Nanobody variants against the bacterial acetolactate synthase small subunit

Target: MNETNKSVYDTPTNVSETRRHILTILVDNEPGVLARVIGMFSGRGYNIDSLNVAEVSNQHLSRITIVTQGTNEVLERIQTQLMNIVPVHSVTNLQTEGSAVEAEVALVYMDIDERNRKNAYQICDFYRARRIENEHNSIIFEIAGTSQRIDSFIKDISNITQIEIVRSGPVAISSMKKDKEE

Starting nanobody, numbered sequentially along the chain: DVQLVESGGGLVQPGGSLRLSCAASGFIFSDKGMGWFRQAPGKEREFIGAIGPSVKELYYAISERGRFTISRDNSKNTLYLQMNSLRPEDTAVYYCAAPLLPLTLAPKEYGYAYWGQGTLVTVSS

A model of the two together, with the target as the first chain:
């Protein structure tokens, strides 16, 4: 290892501190692939805040989206370690200055009554959530958007009464507008 | 607009060394992972290794056995491949490649969008 290269990249801790990253991993569509990716993270103590996987339009390929915490150094290390998994085609870190487009879906169940109905509907309308199931004493809201918008919706709704939440975690795609010639 | 230009290929005797260069332009080099590939006559393109943009993490295909070293100089927008102890089976056209997206590393062709024209390395007595 070249000590000079380490010194050049040993910037003040404020520049290289832990932050939120989104990794997308393009893989062959095989059941064992997900287990190997998860095993790599857990075996090395890397954090997984959320994970989802779905086929892409090419039915032989799947995209895994992982939200994790780390420094740029840790993330590059994770990326190189994932390259050891044979089905992996590419590993992209989308965490740069808002360069990713994120989307997530959540379903929120709550008990509803005369006392809370108006407030719940007002919050639902404010966040442009949908009422997808509305029973006499219960309701399910659907909200799609960024994780931050979903967090805000959940915070406001939970102030009314107890809720149950099911959320997907984000999918994400890179913005091409950030790639610039010097 | 994106250009990758390899250089440094040529004829070398077995056991010799060569250093290949890849000059990059048309994108922010310091944000890109970079890879080296080679293609021997009649064979599929083969991954050699990759280097990360931020801390220059290195990944080499297992067949490397430590004879090849990848490095980069972000101030010169240049990627390097140092090849030592060359063998006749190393005869190939050598390519540098870059992914479409920043902060991307890939061990396979599918992960790369931009390719150089290649530089021929011939290892022969």
């Amino acid at each position: 290892m070249n000590e000079t290269n380490k010194s050049v990249y040993d910037t003040p801790t404020n520049v290289s501190e832990t932050r939120r990253h989104i990794l997308t991993i393009l893989v062959d569509n095989e059941p064992g692939v997900l287990a190997r990716v998860i095993g790599m993270f857990s075996g090395r103590g890397y954090n997984i805040d959320s994970l989802n996987v779905a086929e892409v339009s090419n039915q032989h390929l799947s995209r895994i989206t992982i939200v994790t915490q780390g420094t740029n150094e840790v993330l590059e290390r994770i990326q190189t370690q994932l390259m050891n998994i044979v089905p992996v085609h590419s590993v992209t870190n989308l965490q740069t200055e808002g360069s990713a487009v994120e989307a997530e879906v959540a379903l929120v169940y709550m008990d509803i009554d005369e006392r809370n109905r108006k407030n719940a509907y007002q919050i639902c309308d404010f966040y442009r959530a949908r009422r997808i199931e509305n029973e006499h004493n219960s309701i399910i809201f659907e909200i799609a958007g960024t994780s931050q918008r979903i967090d805000s919706f959940i915070k406001d709704i939970s102030n009314i009464t107890q809720i149950e939440i099911v959320r997907s975690g984000p999918v994400a795609i890179s913005s091409m507008k950030k790639d610039k010639e010097e | 607009d994106v250009q990758l230009v390899e250089s440094g290929g040529g004829l070398v005797q077995p056991g010799g060394s060569l250093r290949l260069s890849c000059a990059a332009s048309g994108f922010i080099f310091s944000d890109k992972g970079m890879g080296w590939f080679r293609q021997a006559p009649g064979k599929e393109r083969e991954f050699i290794g990759a280097i990360g943009p931020s801390v220059k993490e290195l990944y080499y295909a297992i067949s490397e056995r430590g004879r090849f070293t990848i490095s980069r100089d972000n101030s010169k927008n240049t990627l390097y491949l140092q090849m030592n102890s060359l063998r006749p089976e190393d005869t190939a056209v050598y390519y540098c490649a870059a992914p479409l997206l920043p902060l991307t590393l890939a061990p396979k062709e599918y992960g790369y969008a931009y390719w150089g024209q290649g530089t021929l390395v011939t290892v022969s007595s």

All structures and binding effects here are computed predictions, not measurements.

1. How does the starting nanobody respond to K56Y and L103K? It comes out far behind in the prediction. In the parent, L103 packs against target N93 while its backbone hydrogen-bonds to target Q79 and N93, and the K56 backbone bonds to target E76. The mutant cannot be placed reliably, so neither substitution can be singled out.

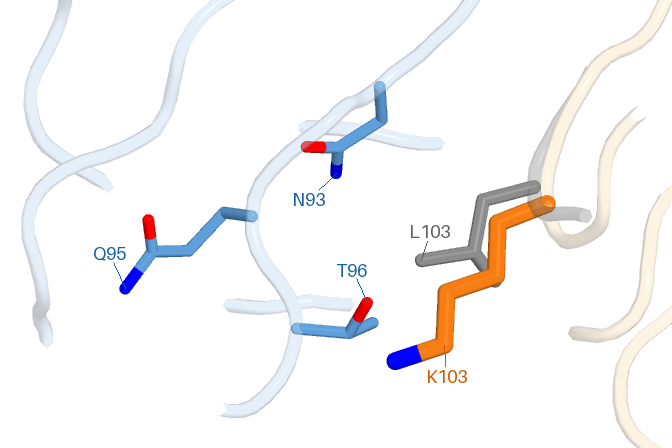
L103K laid onto the parent's pose near target N93, Q95 and T96, with the old side chain gray, the new one orange and target residues blue. The close-ups each come from a single predicted structure, whose polar contacts are dashed; the text goes by what most predictions agree on, which may be fewer bonds.

2. What happens with K56W and T104H? The pair is predicted to impair binding severely. Binder T104 normally packs against target T92 and hydrogen-bonds to it. A histidine ring may be too bulky there, though the mutant's pose is uncertain and K56W could contribute.

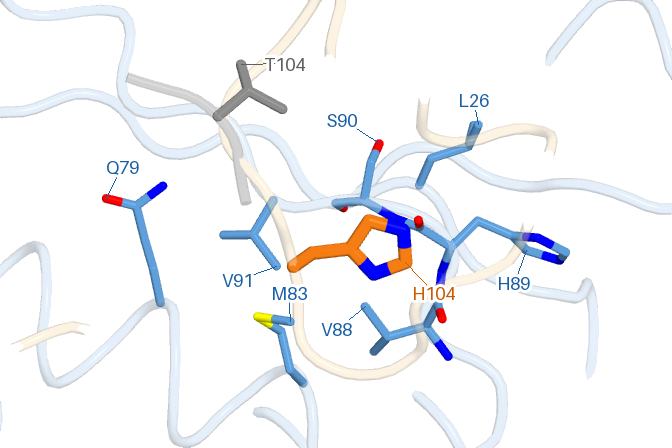
T104H laid onto the parent's pose, near target Q79, S90 and V91.

3. Do G26N, I28V and L103P help? No, the mutant falls far behind in the prediction and has no dependable pose. In the parent, G26 grazes target E181 and I28 rests against target K180. Proline lacks a backbone NH, so L103P might disrupt the backbone pairing with target N93.

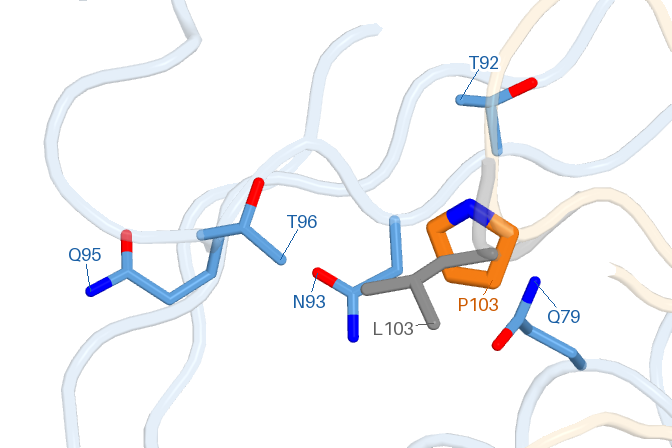
L103P overlaid on the parent's pose, near target Q79, T92 and N93.

4. What do I28T and V55G do together? Predicted binding is about unchanged, and the starting design remains the parent. T28 lets go of target K180, and G55 gives up valine's contacts with target E73 and E76. Binder K56, E57 and Y59 lose hydrogen bonds, while S54 gains one to target E76 and binder P107 reaches target V88. Gains and losses may roughly cancel.

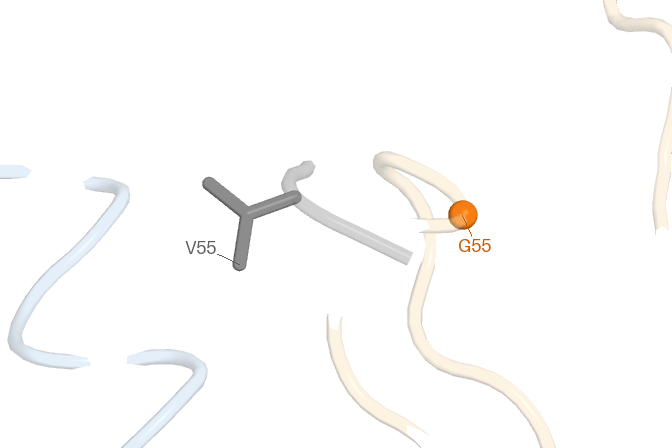
V55G with the parent laid onto the new pose and no target residue close enough to draw.

5. How do E57Y, A106Y and K108L fare? They are predicted to impair binding greatly. Three sites are at stake: the E57 salt bridge to target R77, the fit of little A106 against target S90, and the K108 hydrogen bond to the backbone of target V86. Without a trustworthy pose, their shares in the loss stay unknown.

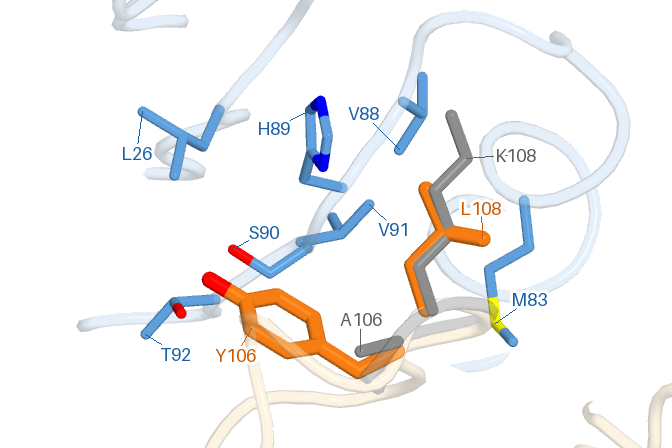
K108L and A106Y laid onto the parent's pose, near target V88, H89 and S90.

6. What if I28T is paired with E57L? This mutant comes out ahead in the prediction and becomes the parent. L57 still packs against target E76 but gives up the salt bridge to target R77, and T28 only brushes target K177. The pose shifts: CDR2 loses hydrogen bonds to target E76, while in CDR3, L101 reaches target I173 and P102 packs and bonds with target S174. Since I28T also appeared in a neutral mutant, E57L is the likelier cause, perhaps by removing a negative charge beside target E76, but it is not tested alone.

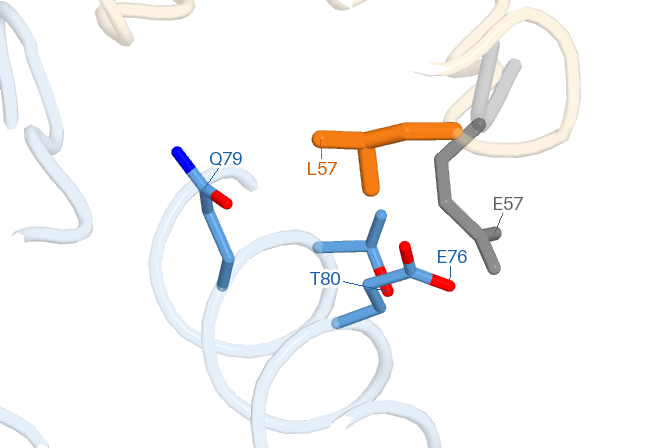
E57L near target E76, Q79 and T80, with the previous parent laid onto the new pose.

7. Does this parent benefit from Y59R and P102G? No, predicted binding is badly impaired, and no reliable pose emerges. The parent's Y59 lies against target M83 and N84, a surface that may suit a ring better than a charged arginine. Glycine could also loosen the loop where P102 meets target S174.

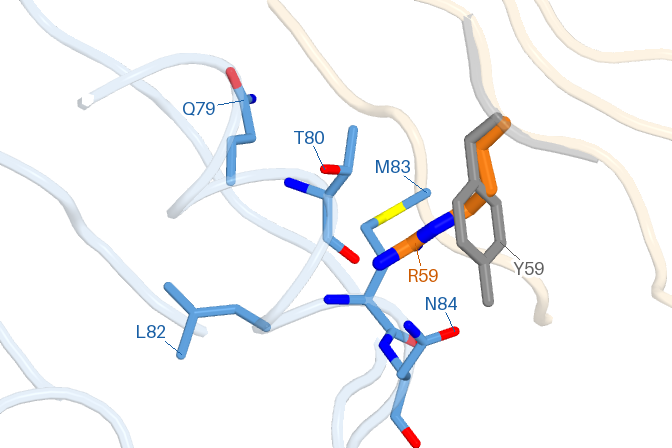
Y59R laid onto the parent's pose, near target T80, M83 and N84.

8. Where do L57N and T104M leave the design? Far behind in the prediction, with its placement unresolved. Methionine lacks the hydroxyl that T104 offers to target T92, and asparagine replaces the leucine lying against target E76. A second setback involving T104 suggests that its small polar side chain matters.

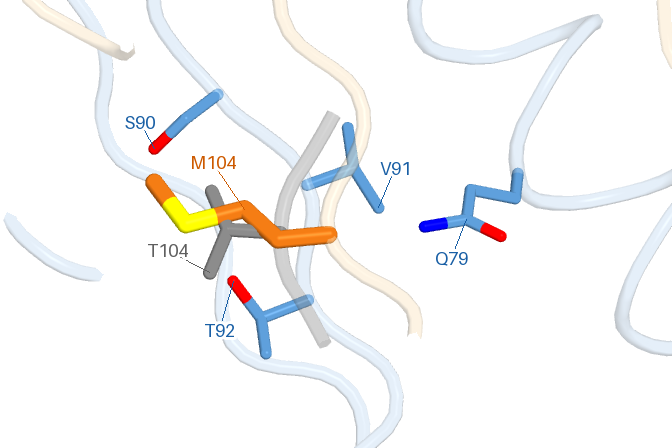
T104M near target Q79, S90, V91 and T92.

9. What follows from V55G, L57Y and P107K? They are predicted to improve binding greatly, and all three are carried forward. Where P107 simply rested on target M83, K107 hydrogen-bonds to the backbone of target M83, I85, V86 and V88, packs against M83 and V88, and pairs backbones with target H89. Its amino group probably caps the carbonyls exposed at the end of the target helix. Y57 spreads across target E73, E76, R77 and T80, hydrogen-bonding to E73 and R77. G55 hardly touches the target, but the shifted pose brings binder P53 and S54 onto target E76. Both Y57 and K107 look useful, though the credit cannot be divided.

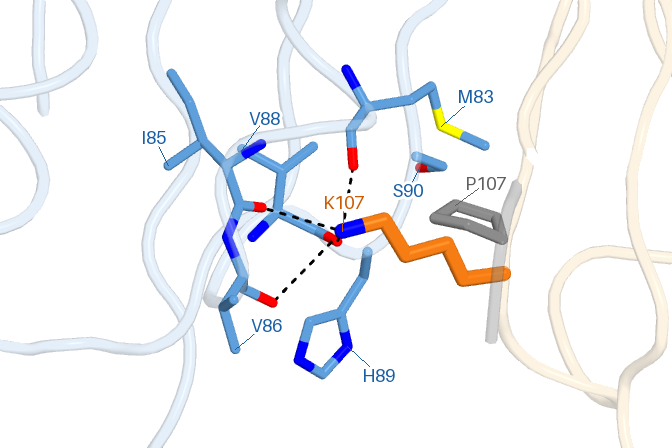
P107K near target M83, I85, V86, V88 and H89.

10. How do K56S and Y57H compare with the new parent? They come out behind in the prediction. Serine drops the K56 salt bridge to target E73. H57 keeps a hydrogen bond to target E73, but no longer packs against it or bonds to target R77. The smaller ring may cover this helix less well than tyrosine.

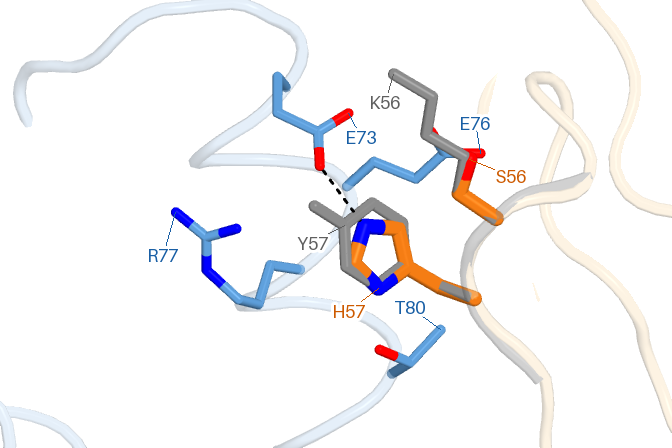
Y57H and K56S near target E73, E76, R77 and T80.

11. What is the effect of T104G with K107I? Binding is predicted to be sharply impaired, and the mutant finds no convincing pose. Glycine has no side chain to offer target T92, and isoleucine cannot reproduce lysine's side-chain hydrogen bonds at the helix end. Either loss might be enough.

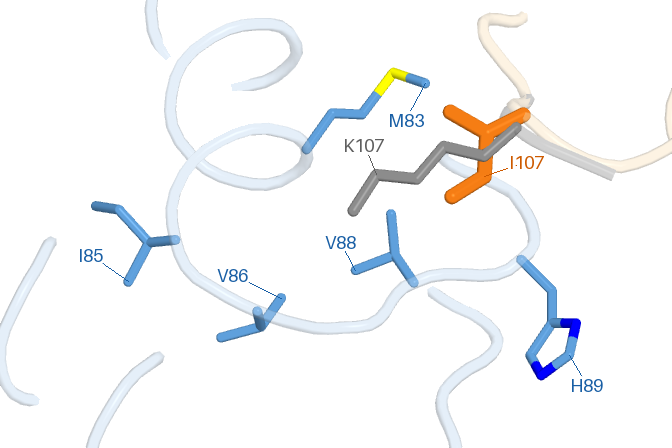
K107I near target M83, I85, V86 and V88.

12. What about P53A, L103G and K108R? The prediction puts this mutant far behind. G103 keeps its backbone hydrogen bonds but loses leucine's packing against target N93 and Q95, and neighboring T104 stops packing against target T92. A53 only skims target E76, while R108 meets target H89 as lysine did. The backbone bonds at position 103 therefore seem insufficient alone, although the other substitutions may add to the loss.

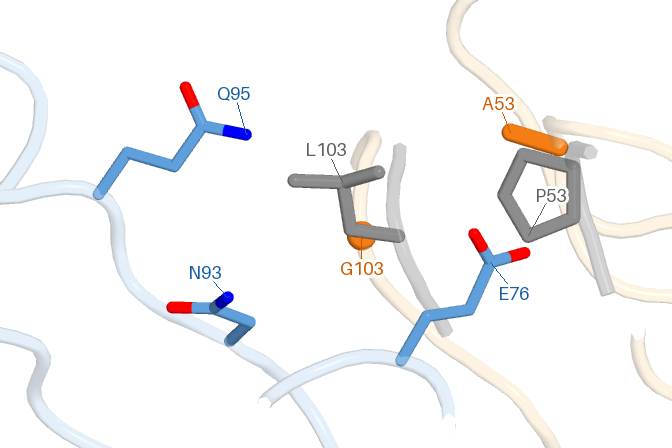
L103G and P53A with target E76, N93 and Q95.

13. Do K32Y and K56Y make a difference? Yes, the pair is predicted to improve binding, and this mutant becomes the parent. The pose shifts, the K56 salt bridge to target E73 disappears, and neither tyrosine makes a lasting contact, so the contacts do not explain the gain. The result does suggest that replacing K56 was not the main trouble in mutants 1 and 10.

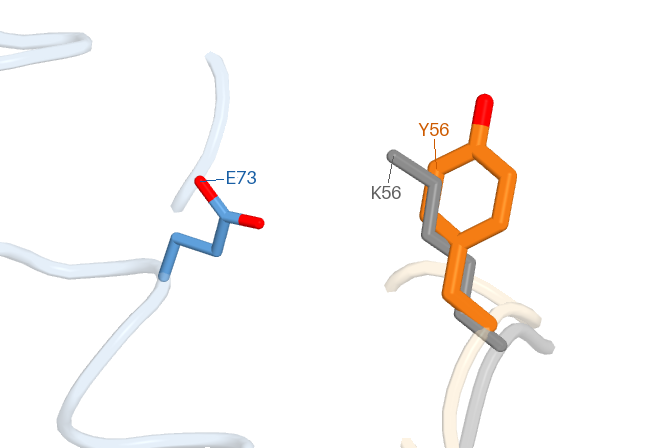
K56Y beside target E73.

14. How does the design take L101F, T104S and K107P? It drops far behind in the prediction and cannot be positioned with confidence. The parent's L101 fits against target T92, S174 and M176, where a rigid ring might crowd. Serine keeps the hydroxyl of T104 but lacks its methyl group, and proline removes the amino group with which K107 bonds to the target backbone.

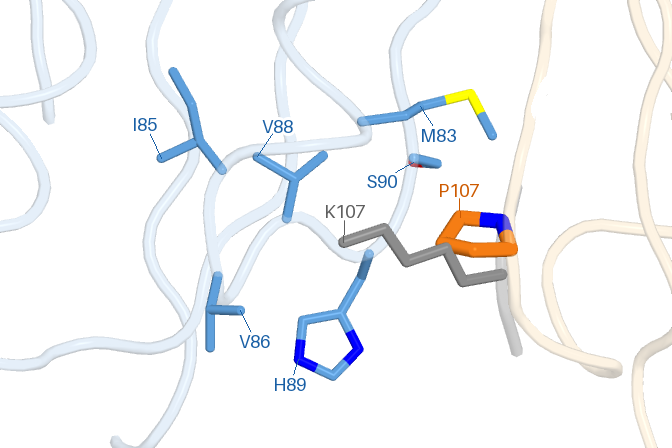
K107P near target M83, V86, V88 and H89.

15. What comes of L58R, L100M and L105V? Together they are predicted to impair binding heavily. V105 keeps the backbone pairing with target V91 but loses the packing against target Q79 and M83, plausibly because valine is too short. M100 leaves target M176, and R58 loses a faint contact with target T80. As the pose shifts, CDR2 also sheds contacts with target E73 and E76.

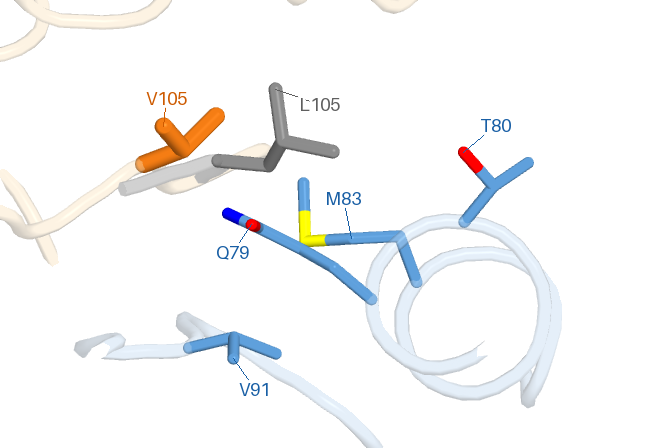
L105V near target Q79, T80, M83 and V91.

16. How do S30Y and L105Y perform? They come out about level in the prediction, so the parent stays. Y105 preserves the packing against target Q79 and M83 and the backbone bond to target V91, and adds a hydrogen bond to target E76 in a shifted pose. Binder position 30 has no steady contact before or after. Position 105 apparently has room for a ring, with no evident gain from the extra bond.

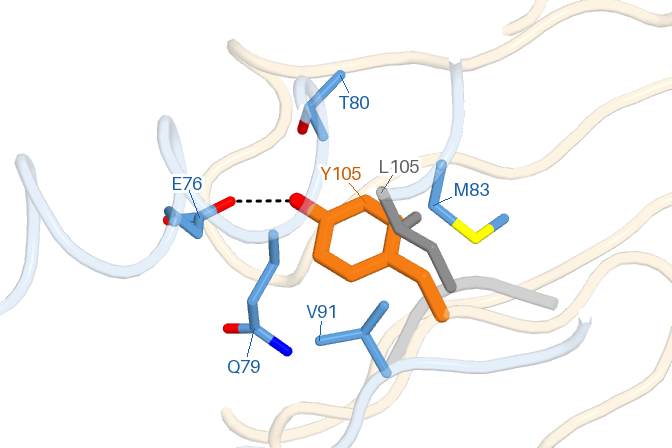
L105Y near target E76, Q79, M83 and V91.

The best design overall is mutant 13, which carries I28T, K32Y, V55G, K56Y, E57Y and P107K and comes out far ahead of the start in the prediction.

Its sequence: DVQLVESGGGLVQPGGSLRLSCAASGFTFSDYGMGWFRQAPGKEREFIGAIGPSGYYLYYAISERGRFTISRDNSKNTLYLQMNSLRPEDTAVYYCAAPLLPLTLAKKEYGYAYWGQGTLVTVSS

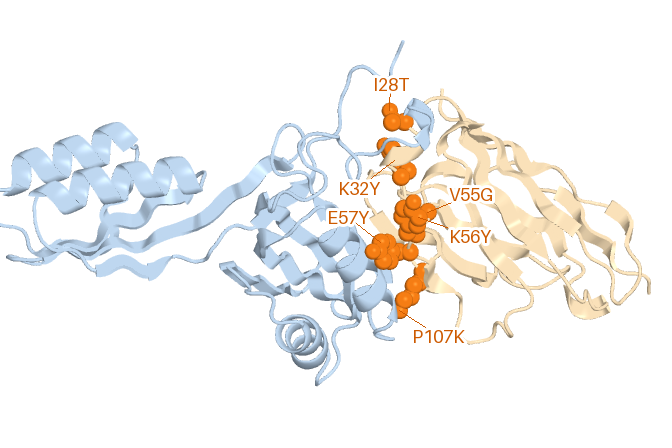
The whole final complex, with the target pale blue, the binder pale orange and side chains that differ from the start as orange spheres.

Against this target, the predictions favor a CDR3 whose backbone pairs with target H89, V91 and N93, supported by side chains that fit the surrounding surface. These are leucines at binder positions 100 and 101 by target M176, leucine at 103, threonine at 104 against target T92, leucine or tyrosine at 105 over target Q79 and M83, and lysine at 107 to meet the backbone at the helix end. In CDR2, they favor tyrosines at 57 and 59 along the target helix from E73 to N84, with binder P53 and S54 at target E76. Salt bridges from binder positions 56 and 57 appear dispensable.

The predictions discourage replacing L103, T104 or K107, shrinking the side chain at 57 or 105, and putting arginine at 59. Each of these cautions is an inference from mutants with more than one substitution.